# A nanobody against a MerR family regulator

The starting design is a nanobody that sits on an acidic, largely helical face of its target, a MerR family transcriptional regulator from Gammaproteobacteria. All structures and binding effects described here are model predictions, and experiments might show something different.

Target sequence: MTRKMQTVIRGEILEEEVVLTLGELCRVCRLPADELLVMVDEGIIEPLERGPTTQWRFHGASVRRVHRAVQLHRDLGVNWAGAALALELLEEMESLRQRLQRLEGHP

Starting nanobody: QVQLVESGGGLVQAGGSLRLSCAASGFLVEDQVMNWFRRAPGKEREFVAAITRKRGFLLYTDSVQGRFTISRDHAKNTVSLQMNSLRPEDTAVYYCAARGAGSLYSEHYWGQGTRVTVSA

This is the structural model for those sequences.
């Protein structure tokens, strides 16, 4: 069975093993570097390794988190710190729903 | 009231150095993402450098990487831009900016700007 890899650099779906520089992440997300820098500072996304920004690398999944953070920022009018909190809470709720579904499936 | 005042601009020959300073009032420089932008004649304002509030990450535009250094001084409540190995392409009005700690939007508060001219 041949493994199929789908990488959509211009879209929102990227393979998890894709690794992006800060510049590449900016281009894919269509955001300026100083905006993405704030998102890293607030914990919305994290580089794979610590170090100077020129050495930063990000998993492709960071694109999805950026997109969701931007939606929260625009839709709710929150700053990036607020978007980070909202994203964390939403992810926790998704986790709890999945656990609840499993418990309801094991009466 | 938020106020940013730039100083240190001037005329310098290519290869020279200048240090820009930005005095902040109405907020603490450690509580904001602090930035430098520049506007060359006939062009739009472009990002030059940033220092973040929480983790102190430093970011520079490619054309100044290794030549410019952003720093802040908490005791004086200032942000500085040390500019070395200046080129004529660095000629611009340089603006200090603070990113919106008290705002629901990512607004910048801007200074008046300080002119830097680099002669060949």
């Amino acid at each position: 069975m041949t493994r199929k890899m789908q990488t959509v650099i211009r879209g929102e779906i990227l393979e998890e093993e894709v690794v992006l520089t800060l510049g590449e992440l900016c281009r894919v997300c269509r955001l300026p570097a100083d905006e993405l820098l704030v998102m890293v500072d607030e914990g919305i996304i994290e580089p794979l390794e610590r170090g100077p920004t020129t050495q930063w690398r990000f998993h492709g999944a960071s694109v999805r988190r950026v997109h969701r953070a931007v939606q929260l920022h625009r839709d709710l009018g929150v700053n990036w710190a607020g978007a980070a909190l909202a994203l964390e809470l939403l992810e926790e709720m998704e986790s709890l729903r999945q656990r609840l579904q499993r418990l309801e499936g094991h009466p | 009231q938020v106020q940013l005042v730039e100083s240190g601009g001037g005329l310098v020959q290519a290869g020279g150095s200048l240090r820009l300073s930005c005095a902040a009032s109405g907020f603490l420089v450690e509580d904001q993402v602090m930035n430098w932008f520049r506007r060359a004649p006939g062009k739009e304002r472009e990002f030059v450098a940033a220092i973040t509030r929480k983790r102190g990450f430093l970011l520079y535009t490619d054309s100044v990487q290794g030549r410019f250094t952003i720093s802040r001084d908490h005791a004086k409540n200032t942000v500085s831009l040390q500019m070395n190995s200046l080129r004529p392409e660095d000629t611009a009005v340089y603006y200090c900016a603070a990113r919106g700690a008290g705002s629901l939007y990512s607004e910048h508060y801007w200074g008046q700007g300080t002119r830097v001219t680099v002669s060949a």

Residues are numbered sequentially along each chain, with no antibody numbering scheme. CDR2 supplies most of the interface: binder T52, F57 and L59 gather around target L37, while binder R53, K54 and R55 engage the acidic target residues D41, E42 and E46. Binder V33 in CDR1 rests on target V38, framework F47 lies against target D34, and R99 in CDR3 pairs with target D34 and E35.

Each candidate makes one or more replacements in the baseline, the best nanobody up to that point. Replacements carry forward only when a candidate becomes the new baseline.

## The CDR3 loop

What does L104S do in CDR3?

Predicted binding is essentially unchanged with L104S, so the baseline stays. The leucine only grazes target H73, G77, V78 and N79, and serine makes no lasting contact, so there is probably little to lose.

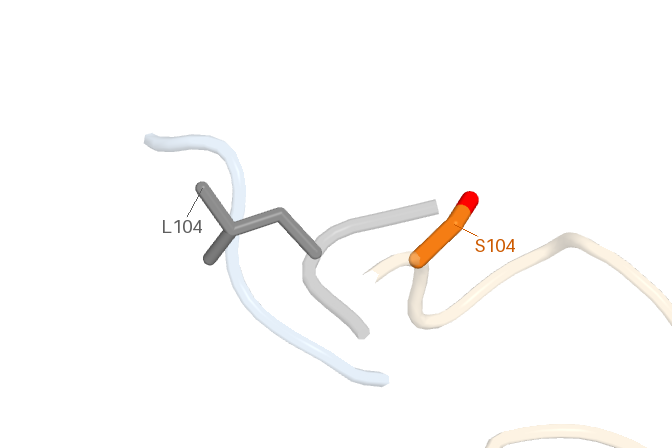
L104S, with the old binder laid onto the new pose, the old side chain gray and the new one orange; target residues, blue in close-ups, are too distant to appear. Each close-up shows one of several predicted models, with close polar atoms joined by dashes; only those that persist from model to model count as bonds in the text.

What happens with R99Y, in the same loop?

R99Y increases predicted affinity and gives a new baseline. Arginine's salt bridges to target D34 and E35 give way to a tyrosine that lies against target E35, V38 and W80 and hydrogen-bonds to W80. An aromatic ring with a polar tip seems to suit this partly nonpolar patch.

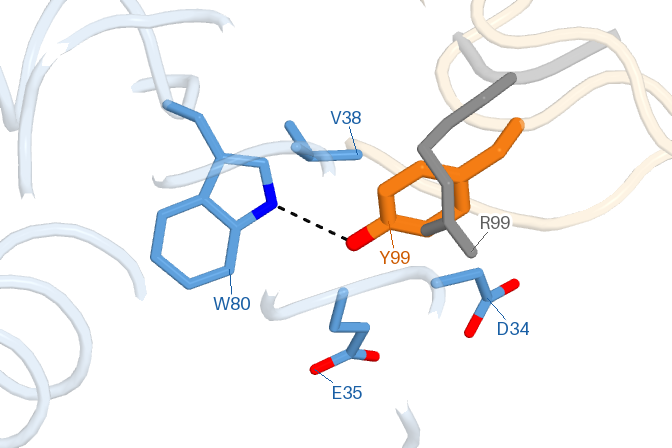
R99Y beside target D34, E35, V38 and W80.

## CDR2 and the CDR3 flank

How do L59F in CDR2 and Y105D in CDR3 fare together?

The pair is predicted to be harmful. Binder L59 normally rests on target A33 and L37, whereas binder Y105 has no stable partner. The candidate cannot be placed reliably on the target, so its contacts are unknown.

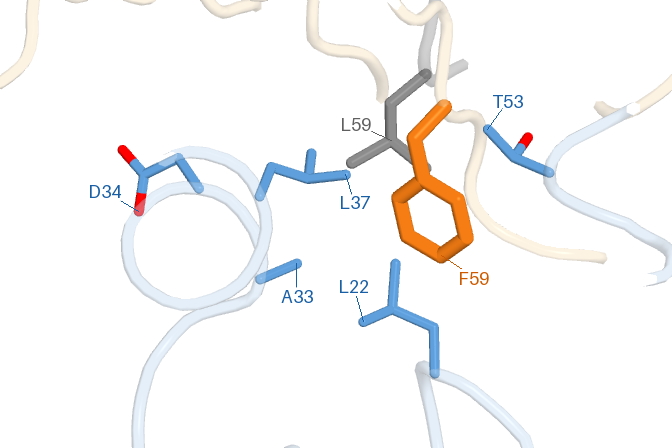
L59F, from the paired replacement, with target L22, A33, D34, L37 and T53.

What about L59F alone?

Predicted binding is greatly reduced by L59F, again with no dependable pose. The rigid ring may be too bulky for the space leucine fills beside target A33 and L37. The contacts do not explain why the loss is smaller alongside Y105D.

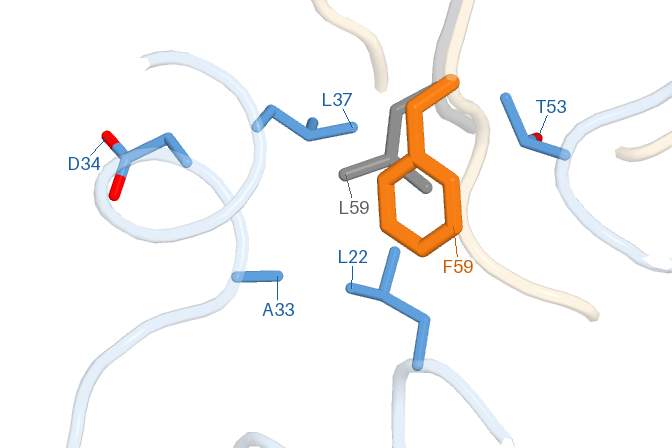
L59F alone, with target L22, A33, D34, L37 and T53.

What does K54A change in CDR2?

Predicted affinity decreases with K54A. Alanine preserves the backbone hydrogen bond to target D41 but cannot make lysine's salt bridge to target E42, which suggests that the charge pair contributes in its own right.

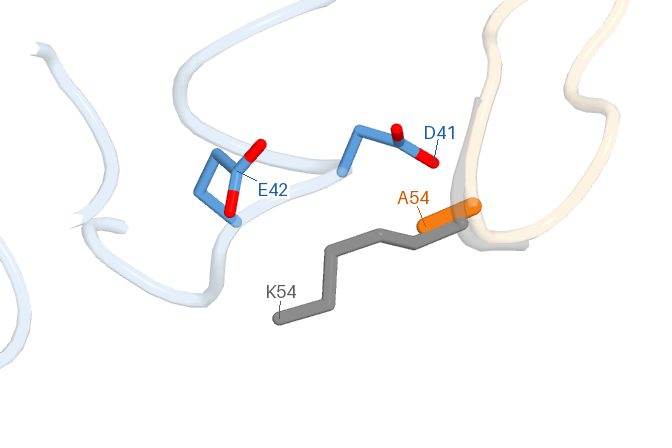
K54A next to target D41 and E42.

How does the nearby T52K fare?

T52K is predicted to be very harmful. Threonine fits against target L37 and D41 and hydrogen-bonds to D41, while the lysine candidate has no reliable pose. Although positive charge complements this face overall, the site probably lacks room for so long a side chain.

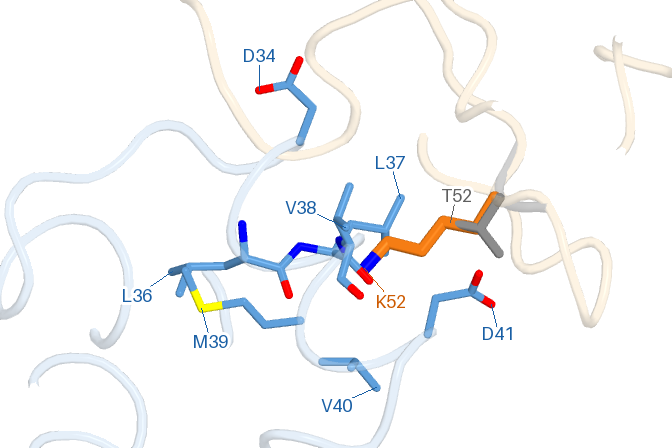
T52K laid onto the earlier design's pose, with target residues including L37, V38 and D41.

What follows from L58S, further along CDR2?

L58S reduces predicted binding. The backbone of binder L58 hydrogen-bonds to target T53, but serine only brushes that residue. The leucine side chain may help hold its own backbone in position for the bond.

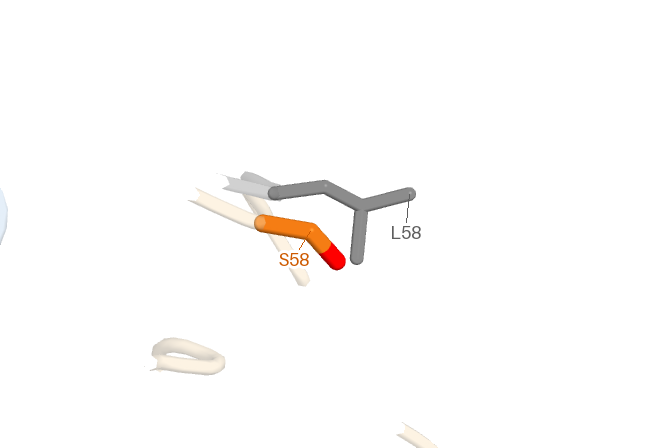
L58S, with no target residue near enough to draw.

What is the effect of H108T in CDR3?

With H108T, predicted affinity decreases. Histidine's hydrogen bond to target D34 disappears, and threonine finds no steady partner. Binder Y99 also loses its packing against target E35 and V38. New backbone hydrogen bonds from binder S103 and L104 to target N79, and contact between binder L59 and target D34, apparently fail to compensate.

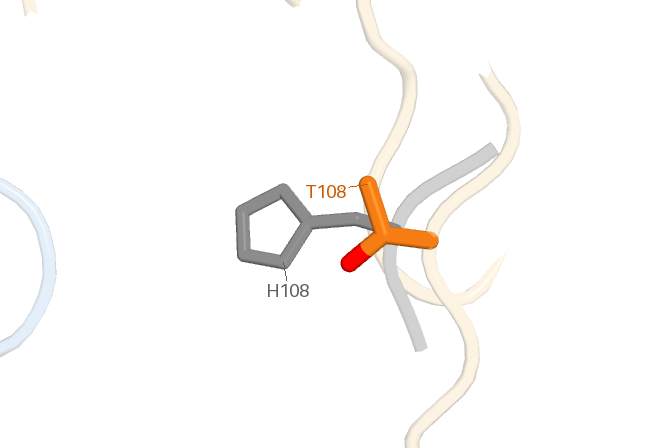
H108T, with the old binder laid onto the new pose and no target residue close enough to draw.

## Charged and nonpolar contacts across the loops

What happens when CDR2 takes both R53K and R55K?

Predicted binding is sharply reduced by the pair, and no trustworthy pose emerges. In the baseline, both arginines hydrogen-bond through their backbones to target D41. Binder R53 also pairs with target E42, while binder R55 pairs with target E46 and hydrogen-bonds to the backbone of target V40. Lysine keeps the charge, so arginine's reach or hydrogen-bonding geometry probably matters at one or both sites.

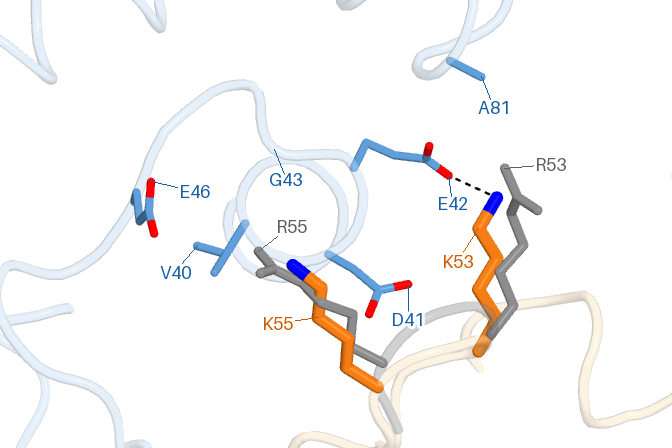
R53K and R55K with target residues including V40, D41, E42 and E46.

How does L59M compare with the baseline?

L59M is predicted to be harmful. Methionine still contacts target A33 and L37 and also reaches target L22, but binder Y99 loses its packing and hydrogen bond with target W80. A longer side chain here may shift the nanobody at the expense of CDR3.

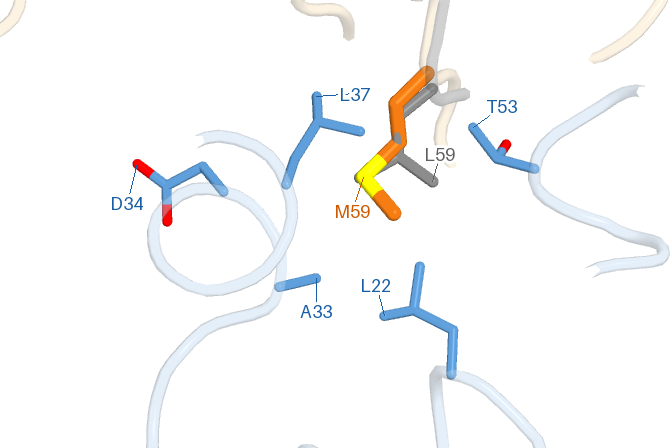
L59M among target L22, A33, D34, L37 and T53.

What comes of combining R55K with Y99R?

Predicted affinity decreases steeply for this combination, which has no reliable pose. It alters both the arginine that engages target V40, D41 and E46 and the tyrosine that meets target W80. R55K is now common to two large losses, making it a suspect, though neither candidate isolates it.

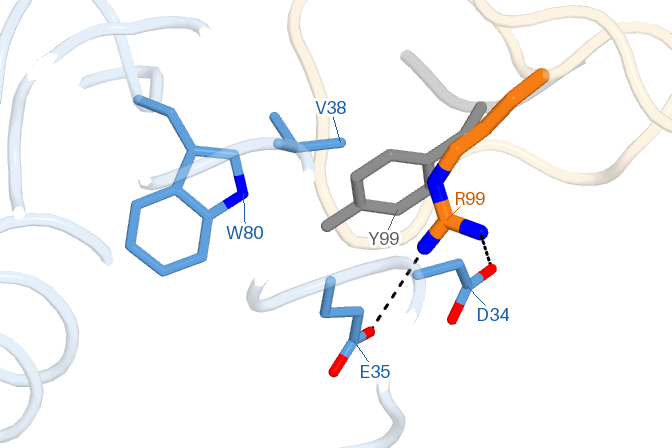
Y99R with target D34, E35, V38 and W80.

And Y99K with Y105H, both in CDR3?

Together they reduce predicted binding. Lysine forms a salt bridge to target E35 but gives up tyrosine's contacts with target V38 and W80. Binder position 105 has no steady contact before or after. Elsewhere, binder V33 leaves target V38, and the hydrogen bonds from binder R53 and H108 to target D41 and D34, respectively, are lost, suggesting a wider loosening.

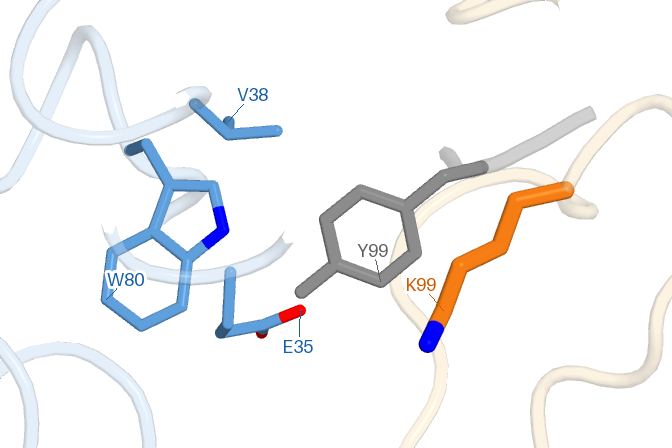
Y99K beside target E35, V38 and W80.

What does V33T do in CDR1?

V33T is predicted to be helpful, and it joins R99Y in the baseline. Threonine resembles valine in shape and rests on target V38 just as valine does. Its hydroxyl may suit the polar surroundings, but the contacts show no clear reason for the gain.

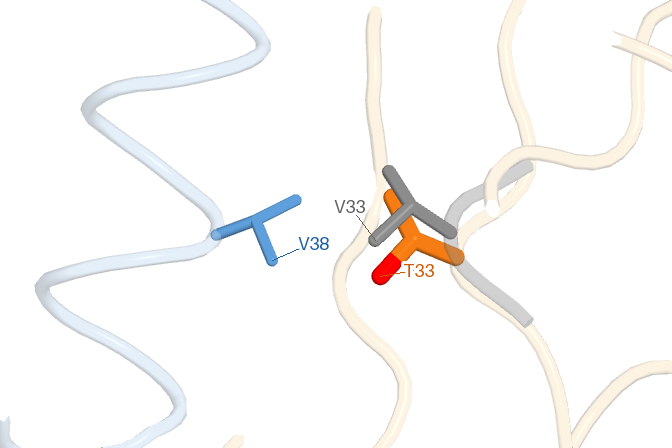
V33T against target V38.

What about the opposite exchange in CDR2, T52V?

T52V greatly reduces predicted binding and leaves the pose uncertain. Valine is about the right size to lie against target L37, but it lacks the hydroxyl that bonds to target D41. Taken with T52K, this suggests that the position needs both compactness and a hydrogen-bonding group.

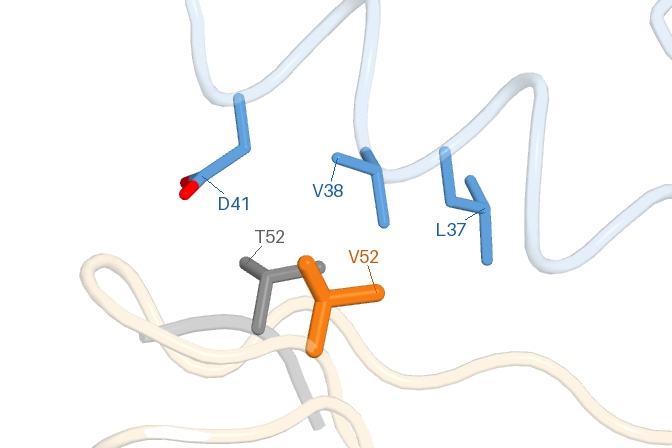
T52V with target L37, V38 and D41.

## The CDR2 contact patch and the interface rim

How do F57I in CDR2 and S106I in CDR3 fare?

Predicted affinity decreases with the two isoleucines. Binder I57 keeps phenylalanine's contacts with target L37, D41 and W56 but loses target V40. Where binder S106 only skims target E35, I106 lies against target H73, G77 and V78, with a backbone hydrogen bond to G77.

Other contacts rearrange too: binder Y99 trades target W80 for a hydrogen bond to target D34, and binder L58 loses its bond to target T53. The losses seem to outweigh the gains, though neither replacement can be blamed alone.

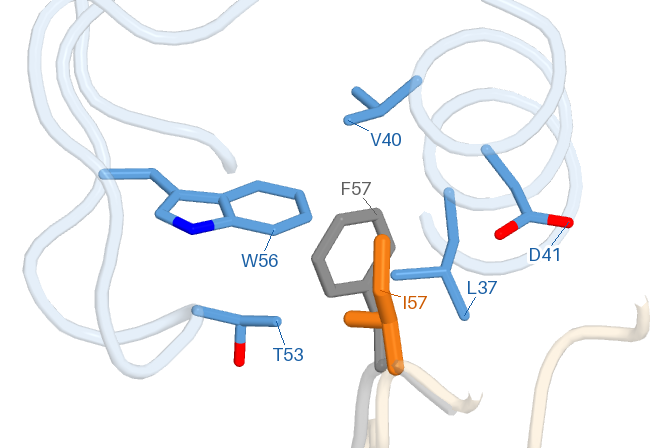
F57I among target L37, V40, D41, T53 and W56.

What if F57L is paired with Y99R?

This pair is predicted to be harmless, faring about the same as the baseline, which stays in place. Leucine retains phenylalanine's contacts with target L37, V40, D41 and W56. Arginine exchanges tyrosine's contacts for salt bridges to target D34 and E35. Binder L59 gains contact with target D34 and T53, and the backbone of binder A101 bonds to target N79, which may offset the missing ring.

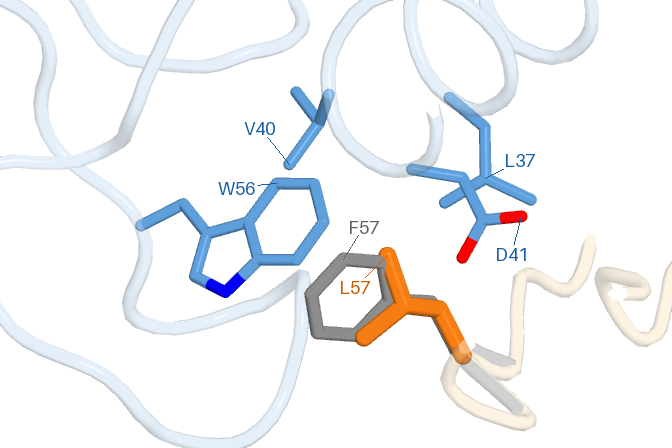
F57L with target L37, V40, D41 and W56.

What do R53K in CDR2 and Y105G in CDR3 do together?

Predicted binding is improved, and both replacements enter the baseline. Arginine's salt bridge to target E42 gives way to a lysine that only grazes target D41 and E42, while glycine loses tyrosine's faint contact with target H73. These contacts do not explain the gain, and neither replacement can take sole credit. The result does point further toward R55K as the problem in the earlier double-lysine candidate.

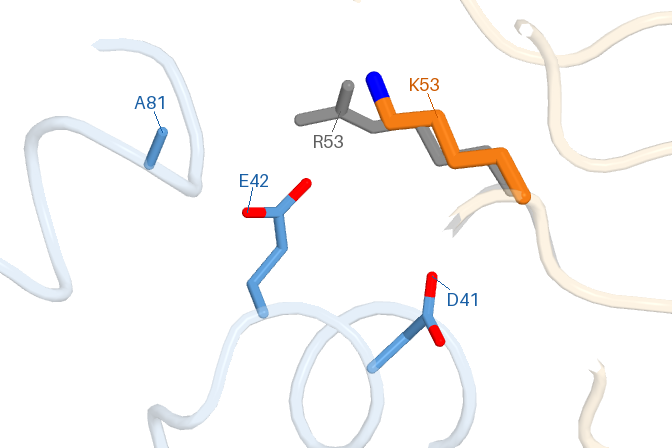
R53K near target D41, E42 and A81.

How does CDR2 respond to K54N with F57R?

The combination is predicted to be very harmful, and it yields no dependable pose. Asparagine removes the charge that binder K54 offers target E42, while arginine brings a charge to the largely nonpolar patch of target L37, V40 and W56. Either or both could be responsible.

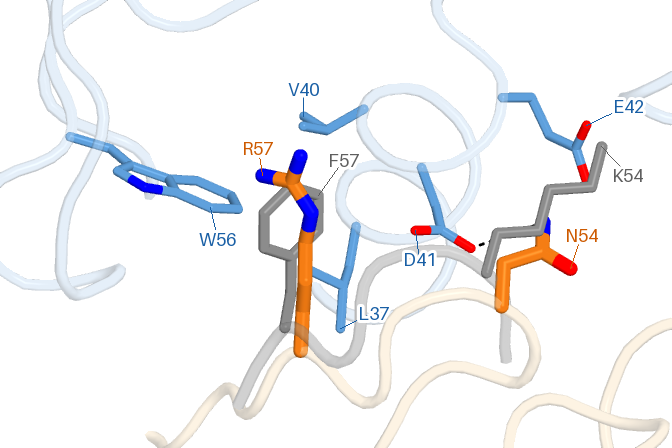
K54N and F57R with target L37, V40, D41, E42 and W56.

What is the effect of A50D, at the start of CDR2?

Predicted affinity decreases sharply with A50D, and the candidate cannot be placed with confidence. Alanine makes only light contact with target L37. Aspartate would probably crowd a negative charge against that leucine and near the like charge of target D34.

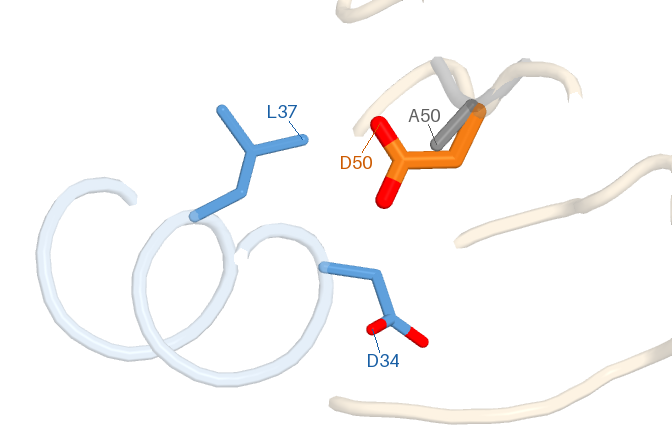
A50D laid onto the earlier design's pose, with target D34 and L37.

## The whole interface

The best design of the series carries V33T, R53K, R99Y and Y105G. Its predicted binding is greatly improved over the start, and its interface is modelled with confidence.

Final nanobody: QVQLVESGGGLVQAGGSLRLSCAASGFLVEDQTMNWFRRAPGKEREFVAAITKKRGFLLYTDSVQGRFTISRDHAKNTVSLQMNSLRPEDTAVYYCAAYGAGSLGSEHYWGQGTRVTVSA

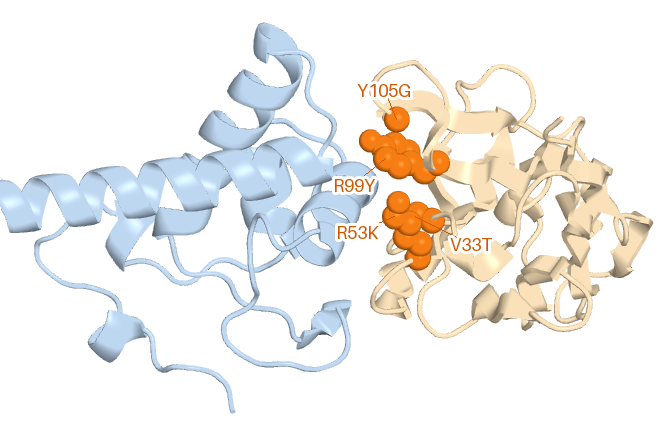
The final complex, with the target pale blue, the binder pale orange and the side chains that differ from the start as orange spheres.

What does this target want from a binder?

The predictions favor a CDR2 that combines precise polar contacts with closely fitted nonpolar ones. On the polar side, that means a compact threonine at binder position 52 for target D41, lysine at 54 for target E42, and probably arginine at 55 for target E46 and the V40 backbone. Around target L37, they favor leucine at binder position 59 and phenylalanine at 57, where leucine also appears tolerable. Binder L58 seems to support a backbone bond to target T53.

Beyond CDR2, the predictions favor threonine at binder position 33 against target V38, tyrosine at 99 reaching target V38 and W80, and histidine at 108. Lysine at 53 and glycine at 105 are favored as a pair, although neither makes a firm contact.

The changes to avoid, by these predictions, are a negative charge at binder position 50, a long or purely nonpolar side chain at 52, loss of the positive charge at 54, and a bulkier or longer side chain at 59. Even on this acidic surface, the fit of each side chain appears to matter more than added positive charge.